The target was a cytoplasmic protein from Kocuria, or possibly one domain of it: MDGEQIQDYAASVAAELPSAEKDFPFGDETTVYRVAGKIFILVASPYGRPLVNLKVDPEHSVALRQTVAGIEPGWHMNKKHWISLAGSEQITEDLVTELVHESYELIVESLPRKNRPVEYRFRAD

The starting binder was a nanobody (VHH) of 115 residues: QVQLVESGGGLVQAGGSLRLSCAASGFTVSNRLMYWYRQAPGKEREWVAAISRFESLKEYADSVKGRFTISRDNAKNTVYLQMNSLKPEDTAVYYCYVFHRGSYWGQGTQVTVSA

This is the structural model for those sequences.
Amino acid sequence: MDGEQIQDYAASVAAELPSAEKDFPFGDETTVYRVAGKIFILVASPYGRPLVNLKVDPEHSVALRQTVAGIEPGWHMNKKHWISLAGSEQITEDLVTELVHESYELIVESLPRKNRPVEYRFRAD
Amino acid sequence: QVQLVESGGGLVQAGGSLRLSCAASGFTVSNRLMYWYRQAPGKEREWVAAISRFESLKEYADSVKGRFTISRDNAKNTVYLQMNSLKPEDTAVYYCYVFHRGSYWGQGTQVTVSA
């Protein structure tokens, strides 16, 4: 997928997640989606380069960046806990779906149980 | 709980073939990226291959491209690494890896390729 296709698809997946809220915290070209006030996806195009930032487990970040062309350390975010998706033929809709859900779940699991979306309050830890 | 168990390692002559298996439990392999790594004596663990859900992505380290093939059998909840044209440089302990609410490694299987 090219970078704009990744951005559009990732945003469509994020918008359908429980209690996801769209916001523009850093200017007119930076879009985020939040759950319980916390960012799980950031959409920006620094220097005209379309990127999607997602939260990731540090060890899984290393595996993804070794494996998938277009996965990079997170732009303007903690590079241990965030990755950027850039345009690449190795990045498919199926992969974007998996990674957006993983980012969302990492954020939700960090919340106190009472603050989680109702769909996630009864999941086995 | 998540468990990964590798098997199929052994001693083989250069130019030979082996098939490694990674049997998974506690999650469904078809729903996750699955990875093979290896660690040679005195070296750091290195990535070898990965397979995405629905096999939309199969990727290999440059050192094994054209010789190794990753696959899965969803009915057996198992990932395979077919290793052809083996070289002494392929001698290592081979591990499978998955992230599923945490990082999980198998115990490893020894592959030894004699000259």

The site was a largely helical, acidic surface. Target His60, Ala63, Gln66 and Thr67 lay against aromatic residues of the nanobody, while its CDR loops reached carboxylates including Asp94, Glu98, Glu102 and Glu109. Both chains are numbered sequentially, without an antibody numbering scheme. All structures and outcomes were computed, and none was tested by experiment.

## Round 1: positions 31 and 99

Asn31Arg/Phe99Tyr was predicted to destabilize the complex greatly. In CDR1, Asn31 had only grazed target Glu98, whereas Phe99 in CDR3 had packed against target Asp57, His60 and Glu102. The variant could not be placed reliably, so neither the new charge nor the added hydroxyl could be singled out. The starting design remained the incumbent, the best so far.

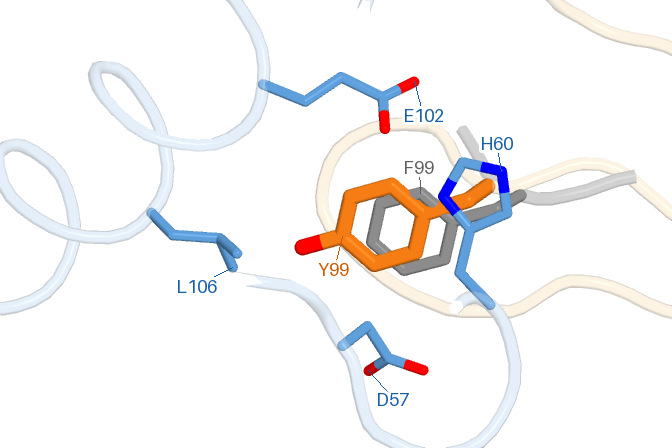
Phe99Tyr near target Asp57, His60 and Glu102, with the old side chain gray, the new one orange and target residues blue. Throughout, dashed lines are the polar contacts of just the one model drawn; the text follows the consensus of the predictions, so the two can differ.

## Round 2: positions 54 and 99

With Phe54Ala/Phe99Leu, predicted affinity decreased sharply. The pair removed the CDR2 ring resting on target Asp94 and the CDR3 ring beside target His60. No dependable binding mode emerged, perhaps because the smaller side chains covered too little surface.

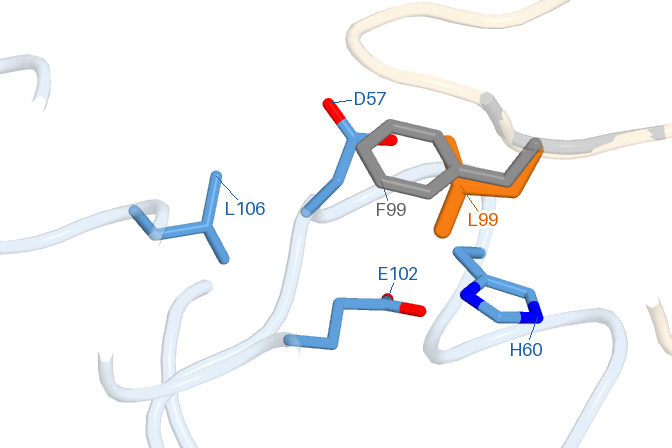
Phe99Leu, laid onto the incumbent's pose, near target Asp57, His60 and Glu102.

## Round 3: positions 53 and 101

Arg53Tyr/Arg101Tyr was expected to hurt badly. Arg53 in CDR2 had formed a salt bridge with target Asp94, and Arg101 in CDR3 another with target Glu109. Neutral tyrosines could replace neither ion pair, and the variant's position was uncertain.

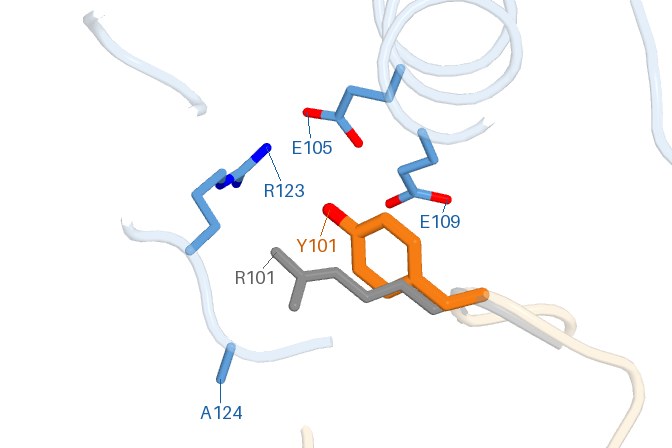
Arg101Tyr, laid onto the incumbent's pose, near target Glu109, Arg123 and Ala124.

## Round 4: positions 35 and 97

Computed binding went down steeply with Tyr35Trp/Tyr97Leu. Tyr35 in CDR1 had hydrogen-bonded to target His60 and packed against His60, Ala63 and Thr67; Tyr97 in CDR3 had also rested on Ala63. Reshaping both side chains probably spoiled the fit to this helix, although no reliable structure was obtained.

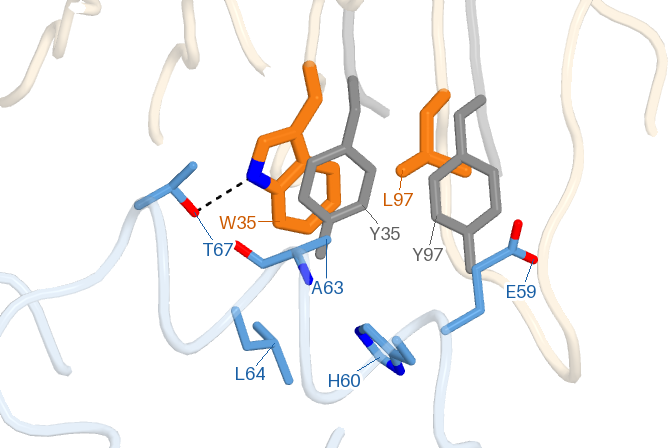
Tyr35Trp/Tyr97Leu near target His60, Ala63 and Thr67.

## Round 5: positions 54 and 101

Phe54Thr/Arg101His was predicted to stabilize the complex, and the variant became the incumbent. Thr54 kept the packing against target Asp94 and added a hydrogen bond, which phenylalanine's ring could not supply.

Arg101 had paired with target Glu109 and bonded to the Ala124 backbone, but it also lay near the like charge of target Arg123. The shorter, mostly neutral His101 packed against and hydrogen-bonded to Glu109, plausibly with less repulsion. Either replacement, or both, could have produced the gain.

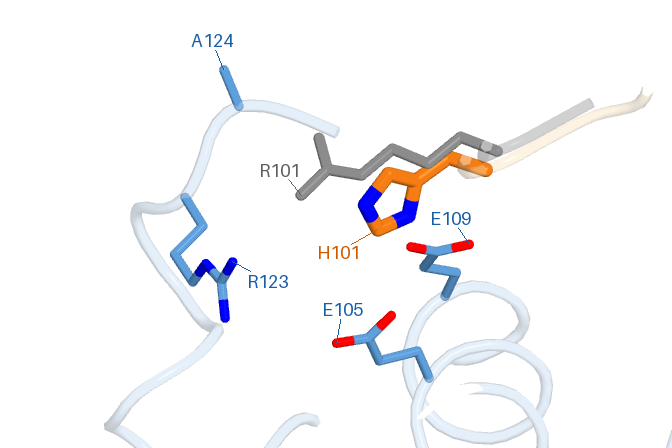
Arg101His near target Glu109, Arg123 and Ala124.

## Round 6: positions 32 and 97

Arg32Lys/Tyr97His was computed to be highly unfavorable. Arg32 in CDR1 had merely brushed target Glu98 and Glu105. In the incumbent, Tyr97 packed on target His60 and Ala63 and bonded to the His60 backbone. Histidine may have been too short to do the same, but the variant's placement was too uncertain to tell.

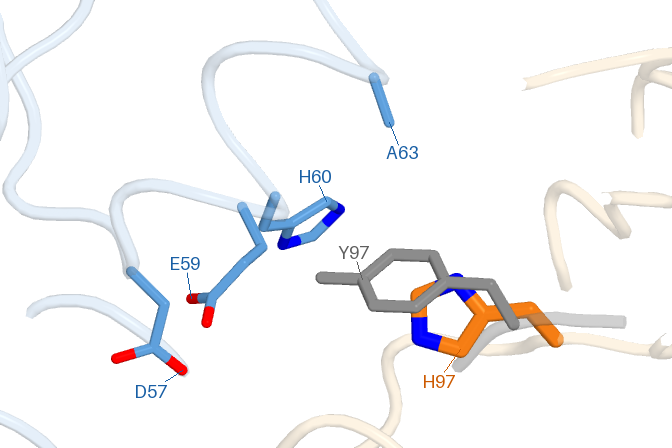
Tyr97His near target His60 and Ala63.

## Round 7: position 53

Arg53Gln alone caused a large decrease in predicted affinity. Arg53 had lain against target Asp94 and Glu98, forming a salt bridge with the former. Glutamine is polar but shorter and uncharged, and the variant had no well-defined pose. This single replacement suggested that the acidic patch needed arginine's charge, reach or both.

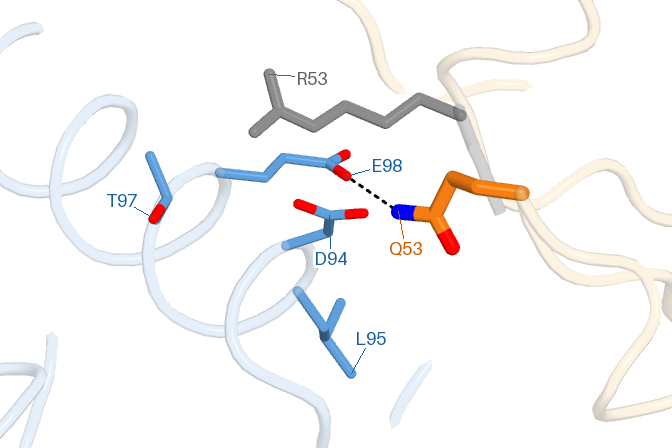
Arg53Gln near target Asp94 and Glu98.

## Round 8: positions 32 and 101

Arg32Lys/His101Tyr was expected to hurt considerably. Lys32 only skimmed target Glu98. Tyr101 exchanged histidine's hydrogen bond to target Glu109 for bonds to Glu105 and Arg123, and packed against all of these residues. The contacts did not explain the loss: a busier interface was not necessarily a better one.

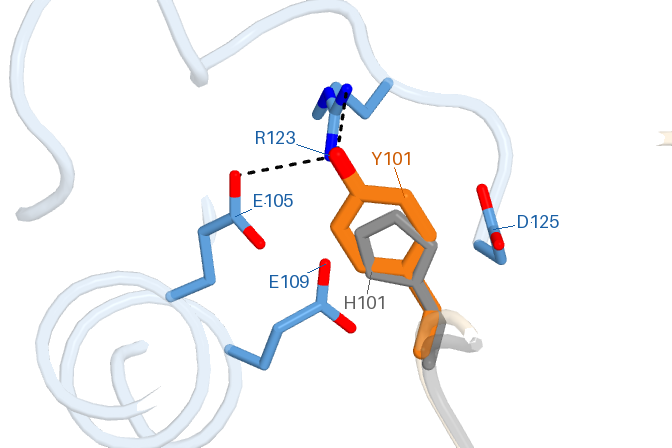
His101Tyr near target Glu105, Glu109 and Arg123.

## Round 9: positions 50 and 53

For Ala50His/Arg53Tyr, computed binding went far down. Ala50 in CDR2 had packed on target Thr67, where a ring might have been crowded, and tyrosine removed the charge facing target Asp94. No trustworthy pose resulted. Round 7 suggested that losing Arg53 could have sufficed.

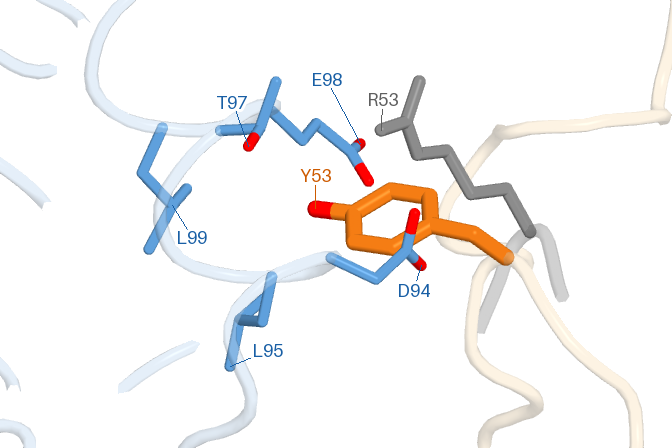
Arg53Tyr, laid onto the incumbent's pose, near target Asp94 and Glu98.

## Round 10: positions 99 and 103

Phe99Glu/Ser103Tyr was predicted to be strongly destabilizing. Glutamate put a negative charge where Phe99 had met target Asp57 and Glu102. Tyrosine replaced a small CDR3 serine that had hydrogen-bonded to target Asp57 and Glu59. Repulsion and crowding were both plausible, but the complex could not be modelled reliably.

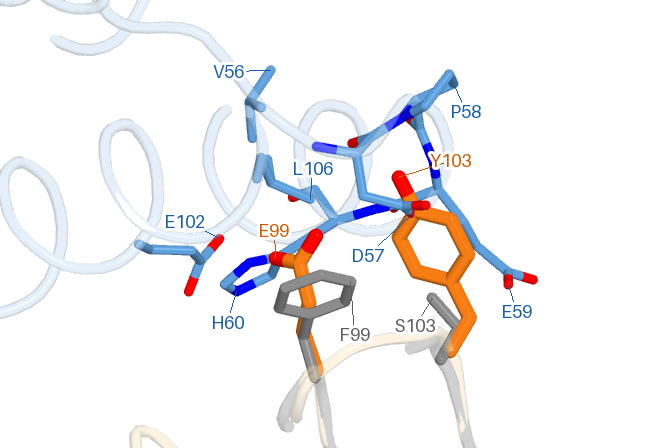
Phe99Glu/Ser103Tyr, laid onto the incumbent's pose, near target Asp57, Glu59, His60 and Glu102.

## Round 11: position 103

Ser103Gly was computed to be very unfavorable by itself. Glycine removed the hydroxyl that had bonded to target Asp57 and Glu59, and the binder no longer had a clear placement. Together with round 10, this suggested that a compact hydrogen-bond donor suited the position, though glycine may also have loosened the loop.

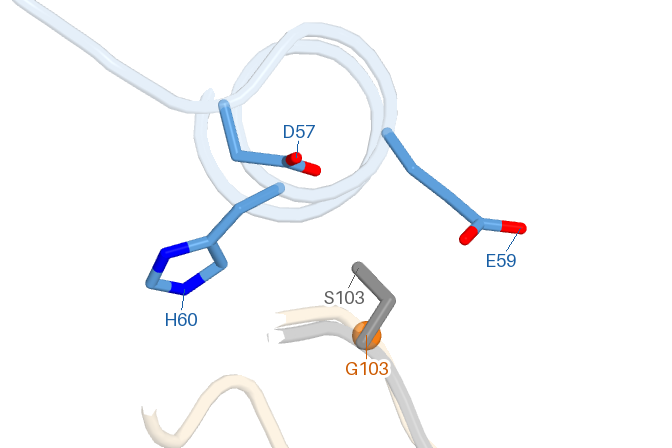
Ser103Gly, laid onto the incumbent's pose, near target Asp57 and Glu59.

## Round 12: position 59

Predicted affinity increased with Glu59Leu in the binder's CDR2. The glutamate had packed against and hydrogen-bonded to target Gln90. Leucine gave up that bond but spread its packing over target Thr67, Val68 and Gln90, while binder Ala50 largely lost touch with Thr67.

Covering nonpolar surface was apparently worth more than the hydrogen bond, and removing a negative charge near an acidic target may also have helped. Leu59 joined Thr54 and His101 in the new incumbent.

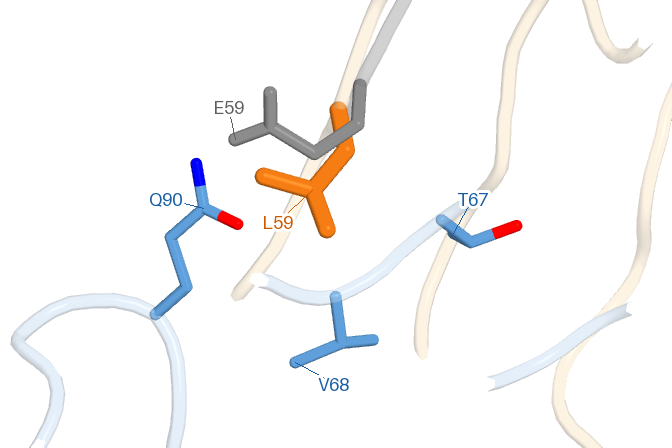
Binder Glu59Leu near target Thr67, Val68 and Gln90.

## Round 13: positions 35 and 50

Tyr35Gln/Ala50Gln was expected to do substantial harm. Ala50 now made only marginal contact with target Thr67, but Tyr35 still spanned target His60, Ala63 and Thr67. A flexible amide was probably a poor substitute for that ring. The variant lacked a convincing pose, and the role of Gln50 was unresolved.

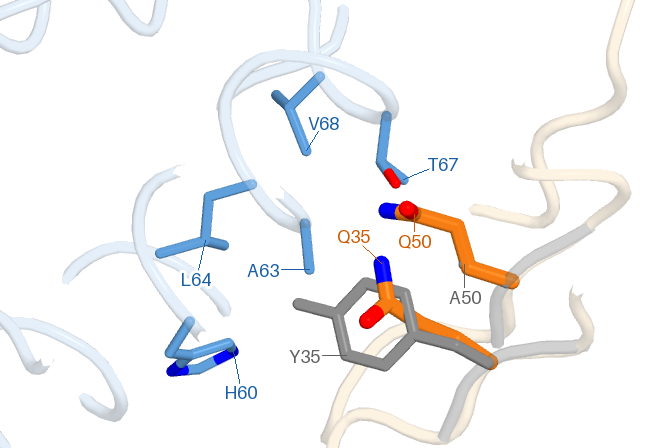
Tyr35Gln/Ala50Gln, laid onto the incumbent's pose, near target His60, Ala63 and Thr67.

## Round 14: positions 32 and 57

Computed binding dropped markedly with Arg32Tyr/Leu57Met. In this incumbent, Arg32 formed a salt bridge with target Glu105, whereas Tyr32 scarcely reached target Glu98. Met57 in CDR2 packed on target Gln90 as leucine had, but binder Arg53 lost its packing on target Asp94. Poorer engagement of the carboxylates was a possible cause, though neither replacement was tested alone.

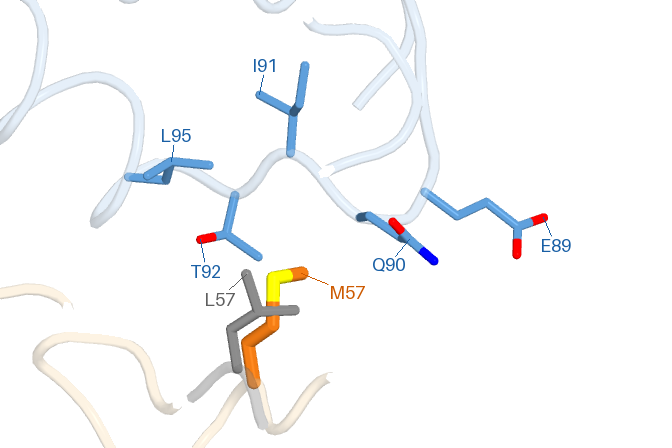
Leu57Met near target Gln90, Thr92 and Leu95.

## Round 15: positions 35 and 101

Tyr35Leu/His101Gly was predicted to destabilize the complex severely. Leu35 retained only target Ala63, losing His60 and Thr67. Gly101 made no lasting contact where histidine had engaged target Glu109 and Asp125, and framework Trp47 stopped packing on target Gln66. A new backbone hydrogen bond between binder Thr54 and target Asp94 evidently did not compensate.

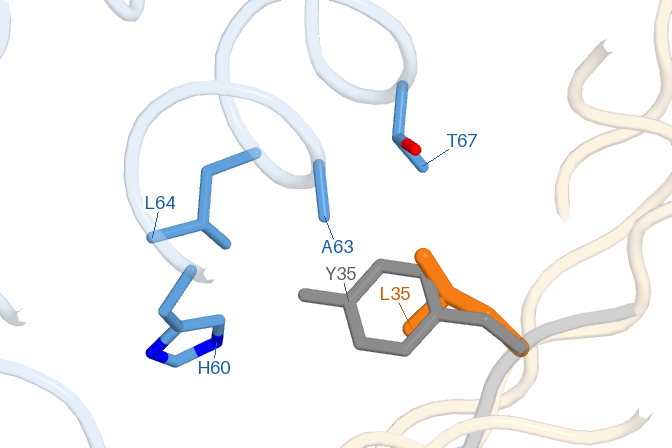
Tyr35Leu near target His60, Ala63 and Thr67.

## Round 16: positions 52 and 97

Ser52Thr/Tyr97Trp brought a steep decrease in predicted affinity. In CDR2, Thr52 hydrogen-bonded to target Asp94, which serine had hardly reached, and packed on target Leu95. Binder Ser56 and His101 also gained bonds, to target Asp94 and Arg123 respectively.

Trp97, however, packed on target His60 instead of Ala63. Binder Tyr35 lost target Thr67, and framework Tyr37 and Trp47 lost their contacts with target Gln66. The gains at the edges seemed to be outweighed by a poorer central fit.

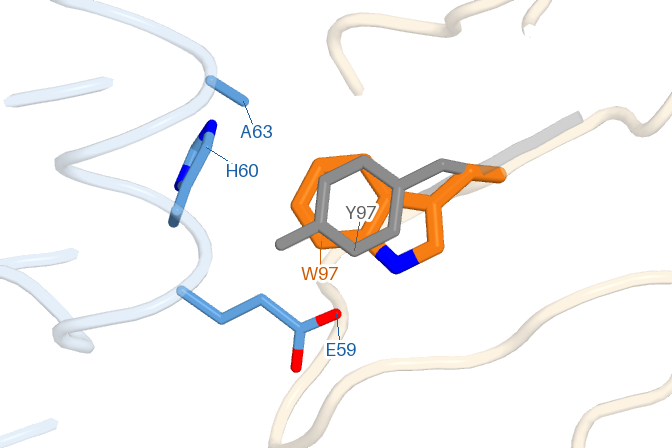
Tyr97Trp near target Glu59, His60 and Ala63.

## Round 17: positions 35 and 53

Tyr35Glu/Arg53Gln was computed to be deeply unfavorable, and no reliable complex was found. A carboxylate replaced the ring covering target His60, Ala63 and Thr67, while the salt bridge to target Asp94 was removed. Because Arg53Gln had already been damaging alone, this round revealed little about Glu35.

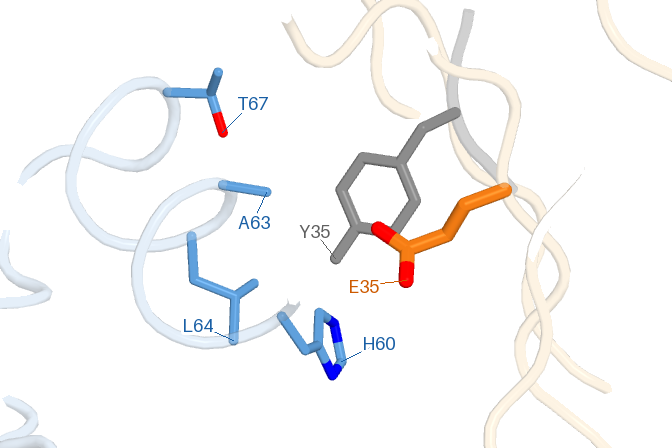
Tyr35Glu near target His60, Ala63 and Thr67.

## Round 18: position 35

With Tyr35Ala as the only replacement, computed binding went down heavily. A methyl group could neither hydrogen-bond to target His60 nor extend across Ala63 and Thr67, and the pose became uncertain. This isolated the importance of Tyr35. Considered with the earlier Trp, Gln, Leu and Glu variants, it suggested a need for both the ring's shape and its hydroxyl.

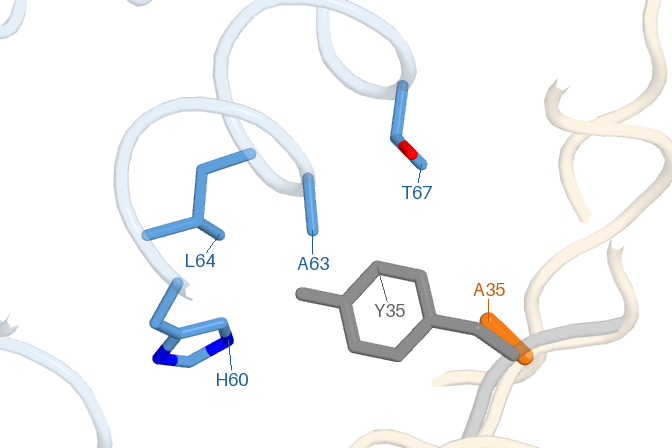
Tyr35Ala, laid onto the incumbent's pose, near target His60, Ala63 and Thr67.

## Round 19: positions 53 and 97

Arg53Lys/Tyr97Trp was expected to hurt greatly. Lys53 still packed on target Asp94 but, despite its charge, lost the salt bridge and the contact with Glu98. Trp97 left target Ala63 for Glu59 and His60. Binder Tyr37 and Trp47 again lost target Gln66, and Trp47 also lost its hydrogen bond to Thr67. The recurrence suggested that the bulkier Trp97 displaced the framework from the helix.

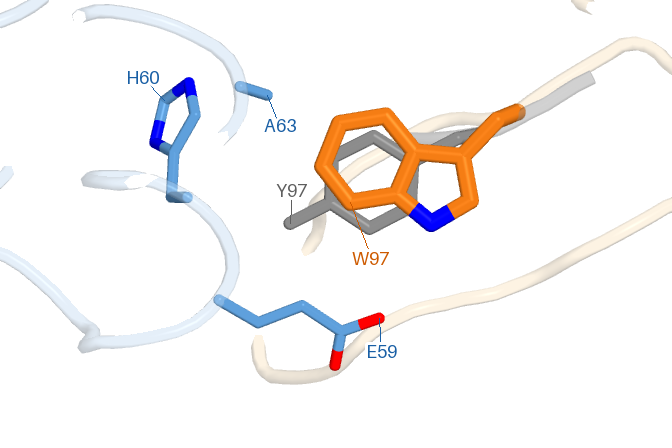
Tyr97Trp near target Glu59, His60 and Ala63.

## The resulting design

The best design was the incumbent from round 12, carrying Phe54Thr/Glu59Leu/Arg101His. Its interface was modelled with confidence, and its predicted affinity was far above that of the starting nanobody.

Its sequence was: QVQLVESGGGLVQAGGSLRLSCAASGFTVSNRLMYWYRQAPGKEREWVAAISRTESLKLYADSVKGRFTISRDNAKNTVYLQMNSLKPEDTAVYYCYVFHHGSYWGQGTQVTVSA

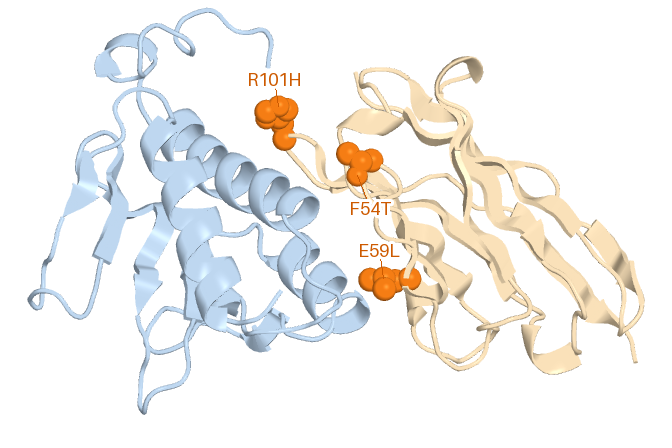
The whole complex, with the target pale blue, the binder pale orange and the side chains differing from the start shown as orange spheres.

## What the target wanted

The predictions favored a closely fitted aromatic center. Binder Tyr35 covered target His60, Ala63 and Thr67, supported by Tyr37, Trp47 and Tyr97 along the same helix and by Phe99 beside His60. Next to this center they favored a nonpolar leucine at binder position 59, against target Thr67, Val68 and Gln90.

Around the acidic rim, they favored Arg53 for target Asp94 and Glu98, and the small hydroxyl of Ser103 for target Glu59. Thr54 and His101 were favored as a pair, offering compact hydrogen-bonding groups to target Asp94 and Glu109. Binder Arg32 and Trp105 added contacts with target Glu105 and Glu59, respectively.

The predictions argued against losing Tyr35, Arg53 or Ser103, each shown by a single replacement. From paired replacements only, they also discouraged changing Arg32, Tyr97 or Phe99, and trading the central fit for extra hydrogen bonds at the edges.